The target is thiamine monophosphate synthase from Peptoclostridium litorale, or possibly one domain of it, and the binder is a nanobody of 120 residues.

Target sequence: MIGDTGMIIVVSSSSICKVDISKCLLESAKGGADYIMIREKRLSKEALLELSLEVSKAIGEHGTKLIVNSDVYAAKQVGAHAVHLSFGDFMSLDRDRMMNIKKFMKIGVSIHSAEEASRAEHFGADYILAGHIFHTNCKAGIEPRGIEFIKDIKDIVNIPLFAIGGINSSNITSAIDAGADGAAVMSIVMESNSPRGEVEKLKTACRASGKIDTANV

Starting nanobody sequence: EVQLVESGGGLVQPGGSLRLSCAASGFTFSGYNMAWFRQAPGKEREFVAESSIYGKLFYGASVVGRFTMSRDDSKNTVYLQMNSLRAEDTAVYYCAADDPYIPDSGYQYWGQGTLVTVSS

The site is made mostly of target loops, including S13 to V19, R39 to R42 and N137 to A140, with strand residues such as V11, M37 and L129 and the helical S187 and E191. The nanobody approaches it chiefly through CDR2 and CDR3. Both chains are numbered sequentially, without an antibody numbering scheme.

All structures and binding effects described here come from computation rather than experiment. Each variant is compared with the parent sequence, meaning the best design up to that point.

## Variant 1: D104→T

With D104→T in CDR3, computed binding goes down. The aspartate hydrogen-bonds to target H112, whereas threonine loses that bond and uses its backbone to reach target R39 and K41. A carboxylate probably suits the histidine better than a neutral hydroxyl does, and D104 stays.

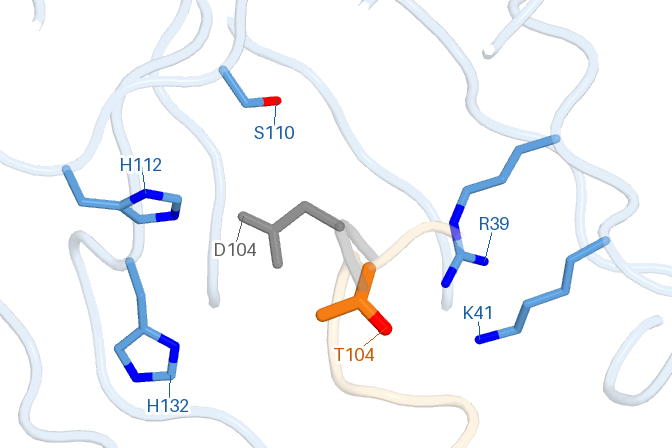
D104→T near target R39, K41 and H112, with the old side chain in gray, the new one in orange and target residues in blue. These views use one predicted model apiece and draw its polar contacts as dashes; only those that persist from model to model count as bonds in the text.

## Variant 2: E50→W and G106→E

Combining E50→W in CDR2 with G106→E in CDR3 makes the modelled interaction much weaker, and no reliable binding arrangement emerges. In the parent, E50 only grazes target S15 and R42, while the backbone of G106 hydrogen-bonds to target K41. Both substitutions add bulk and could cause crowding, but their effects cannot be separated. Neither is kept.

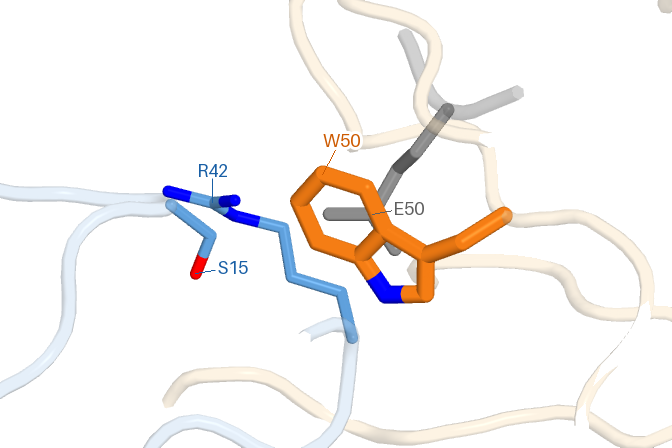
E50→W beside target S15 and R42.

## Variant 3: Y32→W

The CDR1 substitution Y32→W leaves computed binding essentially unchanged. Either ring rests against target K139, and binder I53 picks up a contact with target I16. The smaller ring apparently covers the lysine well enough, so the parent keeps Y32.

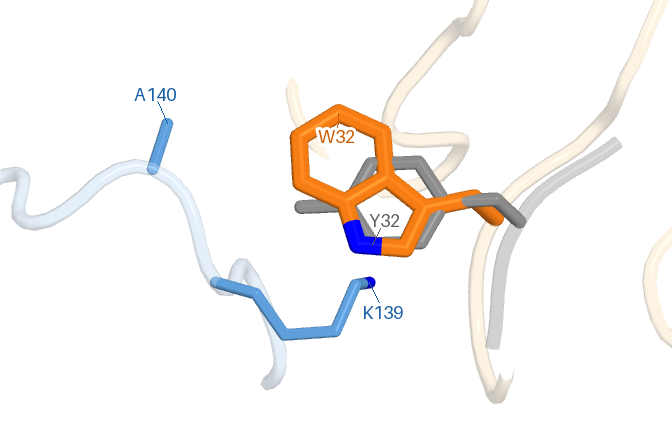
Y32→W beside target K139 and A140.

## Variant 4: P100→F

Computed binding falls sharply with P100→F, and the nanobody can no longer be placed with confidence. This CDR3 proline lies against target I16 and restricts the loop's backbone. Phenylalanine is also hydrophobic, but may be too large or may release a useful bend. P100 remains.

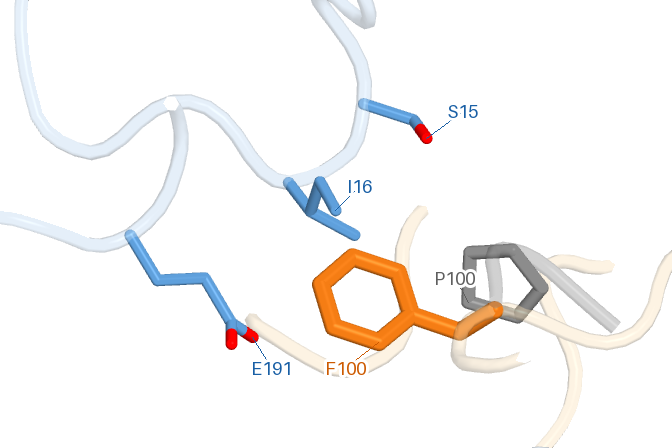
P100→F laid onto the parent's pose, near target S15, I16 and E191.

## Variant 5: Y101→L and I102→L

Two CDR3 substitutions, Y101→L and I102→L, together weaken the modelled interaction greatly, leaving the complex uncertain. In the parent, Y101 sits against target N137, C138, S187 and E191 and hydrogen-bonds to E191. I102 touches target C138 and I142, with a backbone bond to R39. Leucine lacks tyrosine's ring and hydroxyl and branches differently from isoleucine, so either substitution could contribute. Both are dropped.

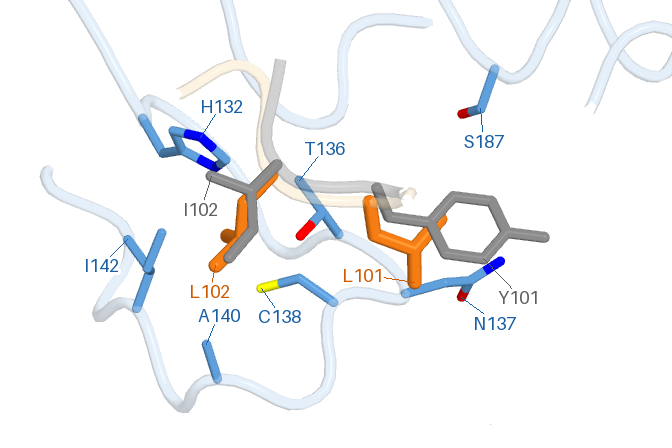
Y101→L and I102→L laid onto the parent's pose, near target N137, C138, I142 and S187.

## Variant 6: S52→T and P103→G

When S52→T in CDR2 accompanies P103→G in CDR3, computed binding goes down steeply and the model finds no dependable fit. The parent's S52 lies against target S15, while P103 touches target I164 and M186 and makes a backbone bond to R39. Threonine may crowd the first spot, or glycine may empty the second and loosen the loop. The parent is retained.

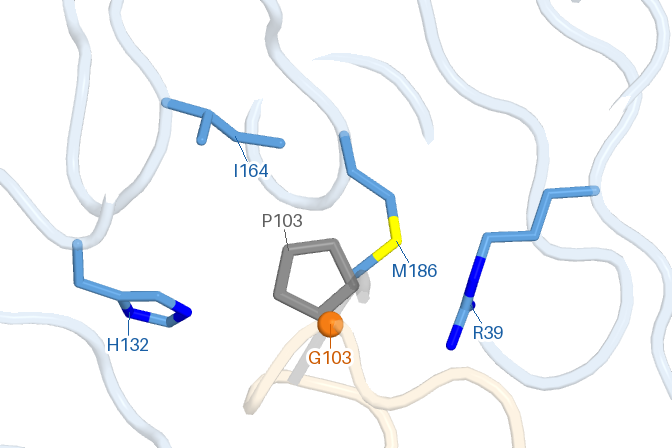
P103→G laid onto the parent's pose, near target R39, I164 and M186.

## Variant 7: Y101→A

On its own, Y101→A makes the modelled interaction far weaker, with no trustworthy placement of the binder. A methyl group cannot span the space between target C138 and S187 or hydrogen-bond to E191. This suggests that the tyrosine is an anchor for CDR3, and it stays.

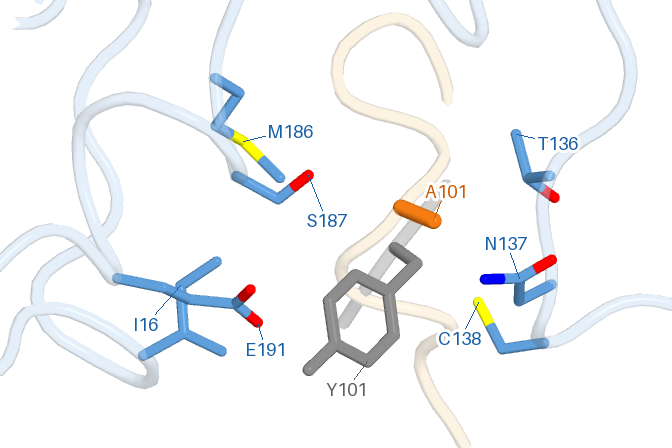
Y101→A among target N137, C138, S187 and E191.

## Variant 8: Y101→S

A large drop in computed binding follows Y101→S, and the binding geometry is again unresolved. Serine has a hydroxyl, but holds it close to the backbone. Tyrosine's ring probably matters both as a contact surface and as a spacer that delivers the hydroxyl to target E191. Y101 is kept.

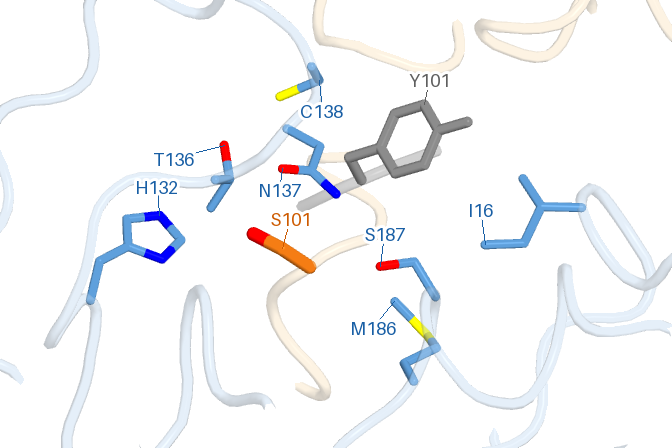
Y101→S among target N137, C138, M186 and S187.

## Variant 9: I102→E and S105→R

With I102→E and S105→R in CDR3, computed binding goes up. E102 keeps the backbone bond to target R39 and the contact with C138, but loses I142. R105 makes the same backbone bonds to target R39 and K41 as serine did.

The gains appear elsewhere: binder G31 forms a backbone hydrogen bond to target K139, binder D99 forms a salt bridge with that lysine, and binder I53 meets target I16. Binder G106 loses its bond to target K41. The loops may have settled more favorably around K139, though neither substitution can be credited alone. This variant becomes the parent sequence.

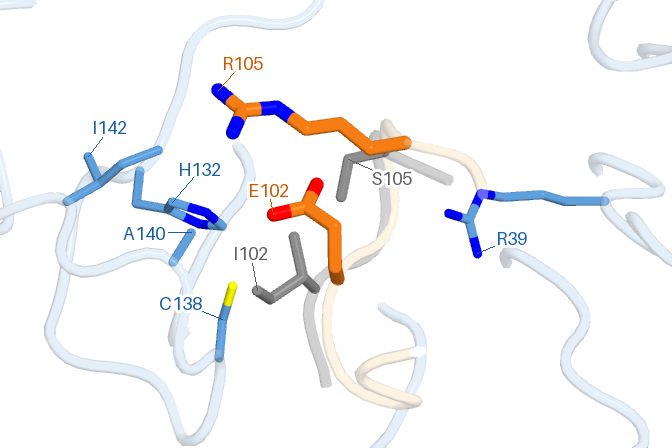
I102→E and S105→R with target R39, C138, A140 and I142.

## Variant 10: E102→F

The modelled interaction gets weaker with E102→F. The ring touches target C138, A140 and I142, but the backbone bond to R39 disappears. Added hydrophobic contact apparently fails to make up for that bond and the lost negative charge in a region rich in basic residues. E102 stays.

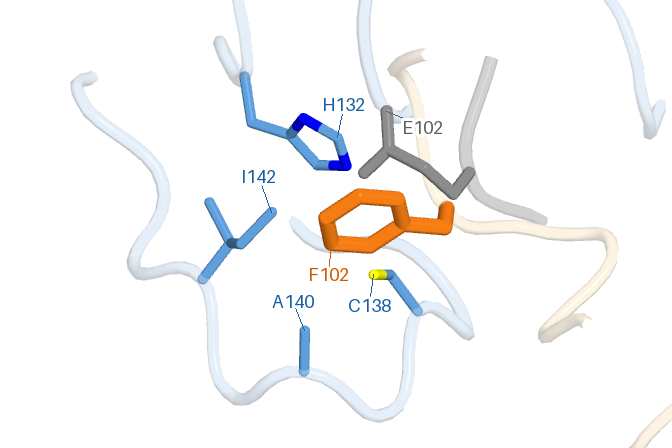
E102→F beside target C138, A140 and I142.

## Variant 11: P103→D

Introducing P103→D sends computed binding far down. In this parent, the proline lies against target H132 and I164, with a backbone bond to R39. Aspartate trades these for a hydrogen bond to target H112, and binder P100 bonds to R39 instead. Binder G31 and Y32 lose target K139, and D99 loses target C138. A charge seems poorly suited to the nonpolar surface around I164 and may pull the loop out of position. The substitution is discarded.

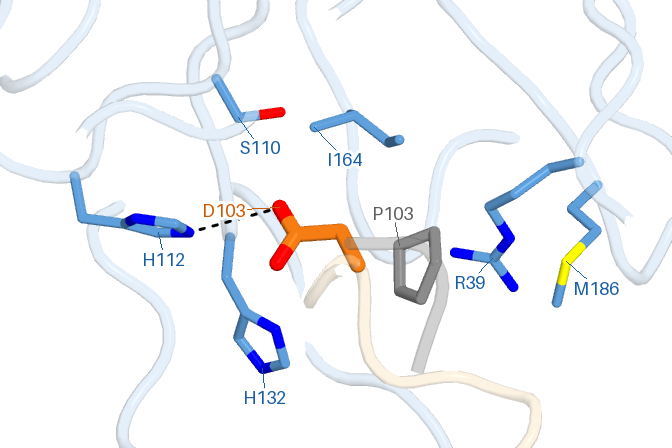
P103→D among target R39, H112, H132 and I164.

## Variant 12: Y101→D and R105→W

The pair Y101→D and R105→W yields a much weaker modelled interaction and no well-defined complex. Aspartate removes the tyrosine ring and brings a negative charge toward target E191. Tryptophan changes a residue whose backbone bonds to target R39 and K41. The earlier results at position 101 suggest that losing tyrosine is explanation enough, so tryptophan's effect remains unknown. Neither is carried forward.

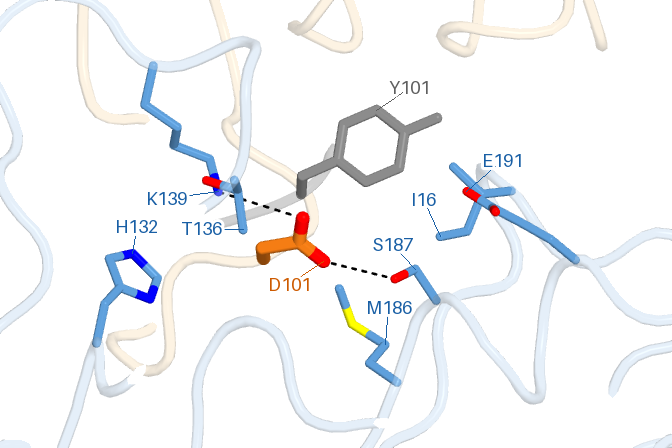
Y101→D near target I16, S187 and E191.

## Variant 13: E102→D

Computed binding rises with E102→D. Like glutamate, aspartate touches target C138 and makes the backbone bond to R39, while binder D99 loses its contact with C138. These contacts do not explain the gain, although a shorter acid may give up less flexibility on binding. D102 enters the parent sequence.

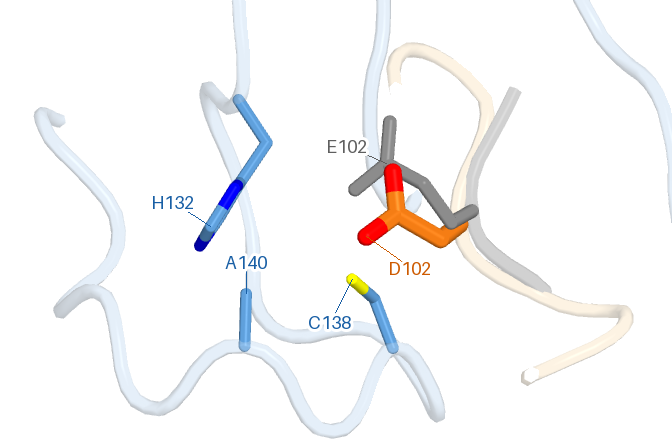
E102→D beside target H132, C138 and A140.

## Variant 14: K56→T and P103→V

Making K56→T together with P103→V weakens the modelled interaction considerably. In CDR2, K56 hydrogen-bonds to the target backbone at S14 and C17, whereas the shorter threonine makes no lasting contact. V103 keeps proline's contacts with target R39 and I164 and adds M186.

Binder D102 gains a salt bridge with target K139, but G31 and Y32 lose that lysine, and binder S52 loses a bond to the backbone of target S15. Losing K56 is a plausible cause, though valine may share responsibility. The parent is unchanged.

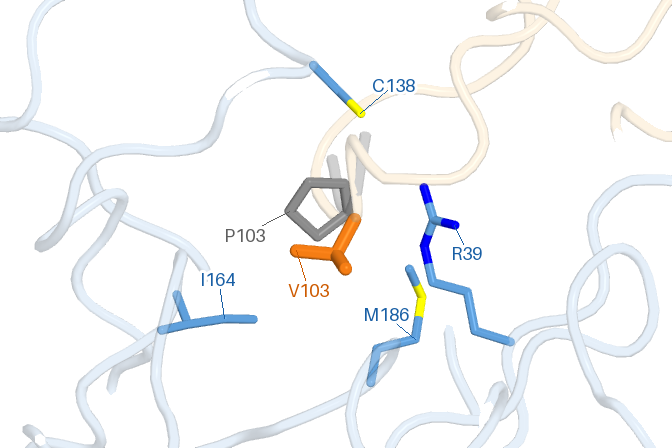
P103→V among target R39, I164 and M186.

## Variant 15: D99→N

With D99→N in CDR3, computed binding declines. Aspartate holds target K139 through a salt bridge, a hydrogen bond to its backbone and direct contact. Asparagine, similar in shape but neutral, touches only target A140. Binder G31 and Y32 also lose K139, and Y101 loses target N137, despite a new salt bridge between binder E50 and target R42. The charge probably helps organize this whole patch, and D99 is retained.

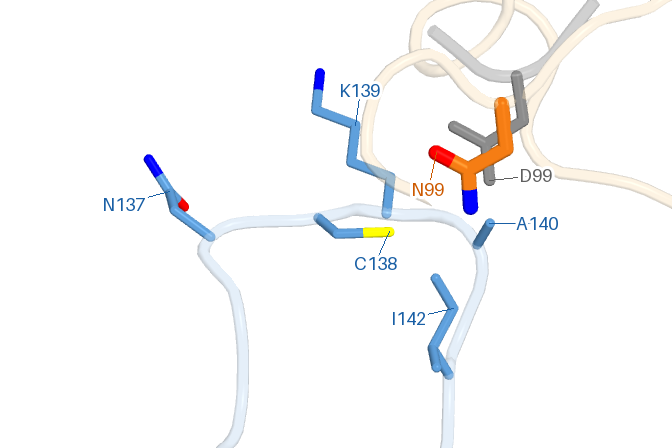
D99→N beside target N137, K139 and A140.

## Variant 16: P103→F

The modelled interaction gets stronger with P103→F. Phenylalanine preserves proline's backbone bond to target R39 and its contact with I164, and also presses against V11, M37, R39 and L129. Binder D98 loses some contact with target K41 but keeps the salt bridge. The ring appears to fill a largely hydrophobic pocket that the smaller residues tried here cannot, and it is kept.

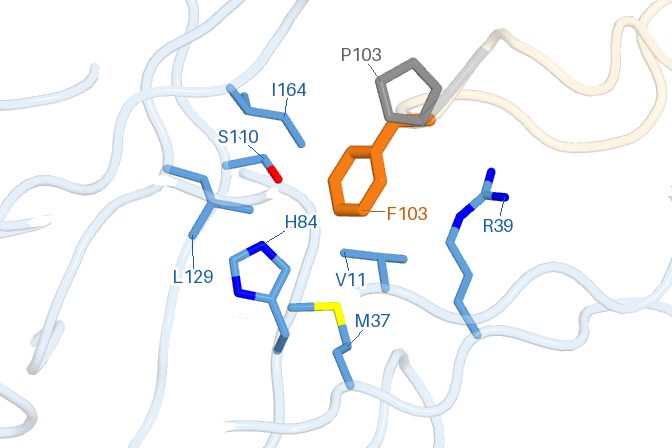
P103→F among target V11, M37, R39, L129 and I164.

## The resulting design

Variant 16 is the best design overall, carrying I102→D, P103→F and S105→R relative to the start. Its computed binding is far stronger than the starting nanobody's, and its interface is predicted with confidence.

Final nanobody sequence: EVQLVESGGGLVQPGGSLRLSCAASGFTFSGYNMAWFRQAPGKEREFVAESSIYGKLFYGASVVGRFTMSRDDSKNTVYLQMNSLRAEDTAVYYCAADDPYDFDRGYQYWGQGTLVTVSS

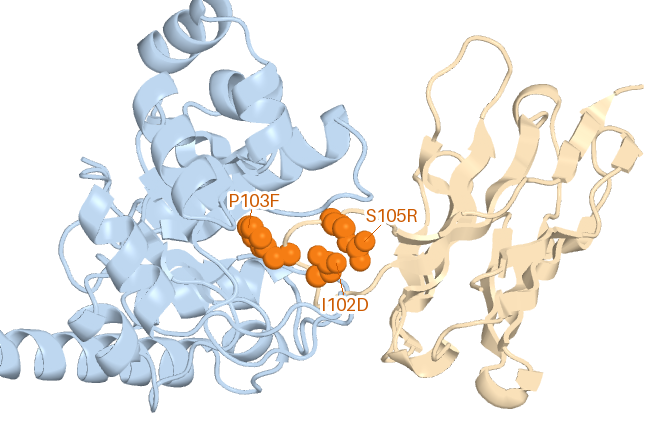
The final complex, with the target in pale blue, the binder in pale orange and side chains that differ from the start as orange spheres.

## What this target wants from a binder

The predictions favor an interface carried by CDR3. They call for an acid at binder position 99 to pair with target K139, a compact proline at 100 against I16, and a tyrosine at 101 that reaches E191. They prefer a short acid at 102, a large hydrophobic ring at 103 for the pocket lined by target V11, M37, L129 and I164, and aspartate at 104 beside H112. Backbone bonds from 102, 103 and 105 hold target R39 and K41, although the value of arginine itself at 105 is unresolved.

Outside CDR3, the models support an aromatic residue at 32 against target K139 and, less certainly, lysine at 56 to reach the backbone of S14 and C17. They disfavor shrinking Y101, neutralizing D99 or D104, placing a bulky ring at 100 or 102, and putting a negative charge at 103.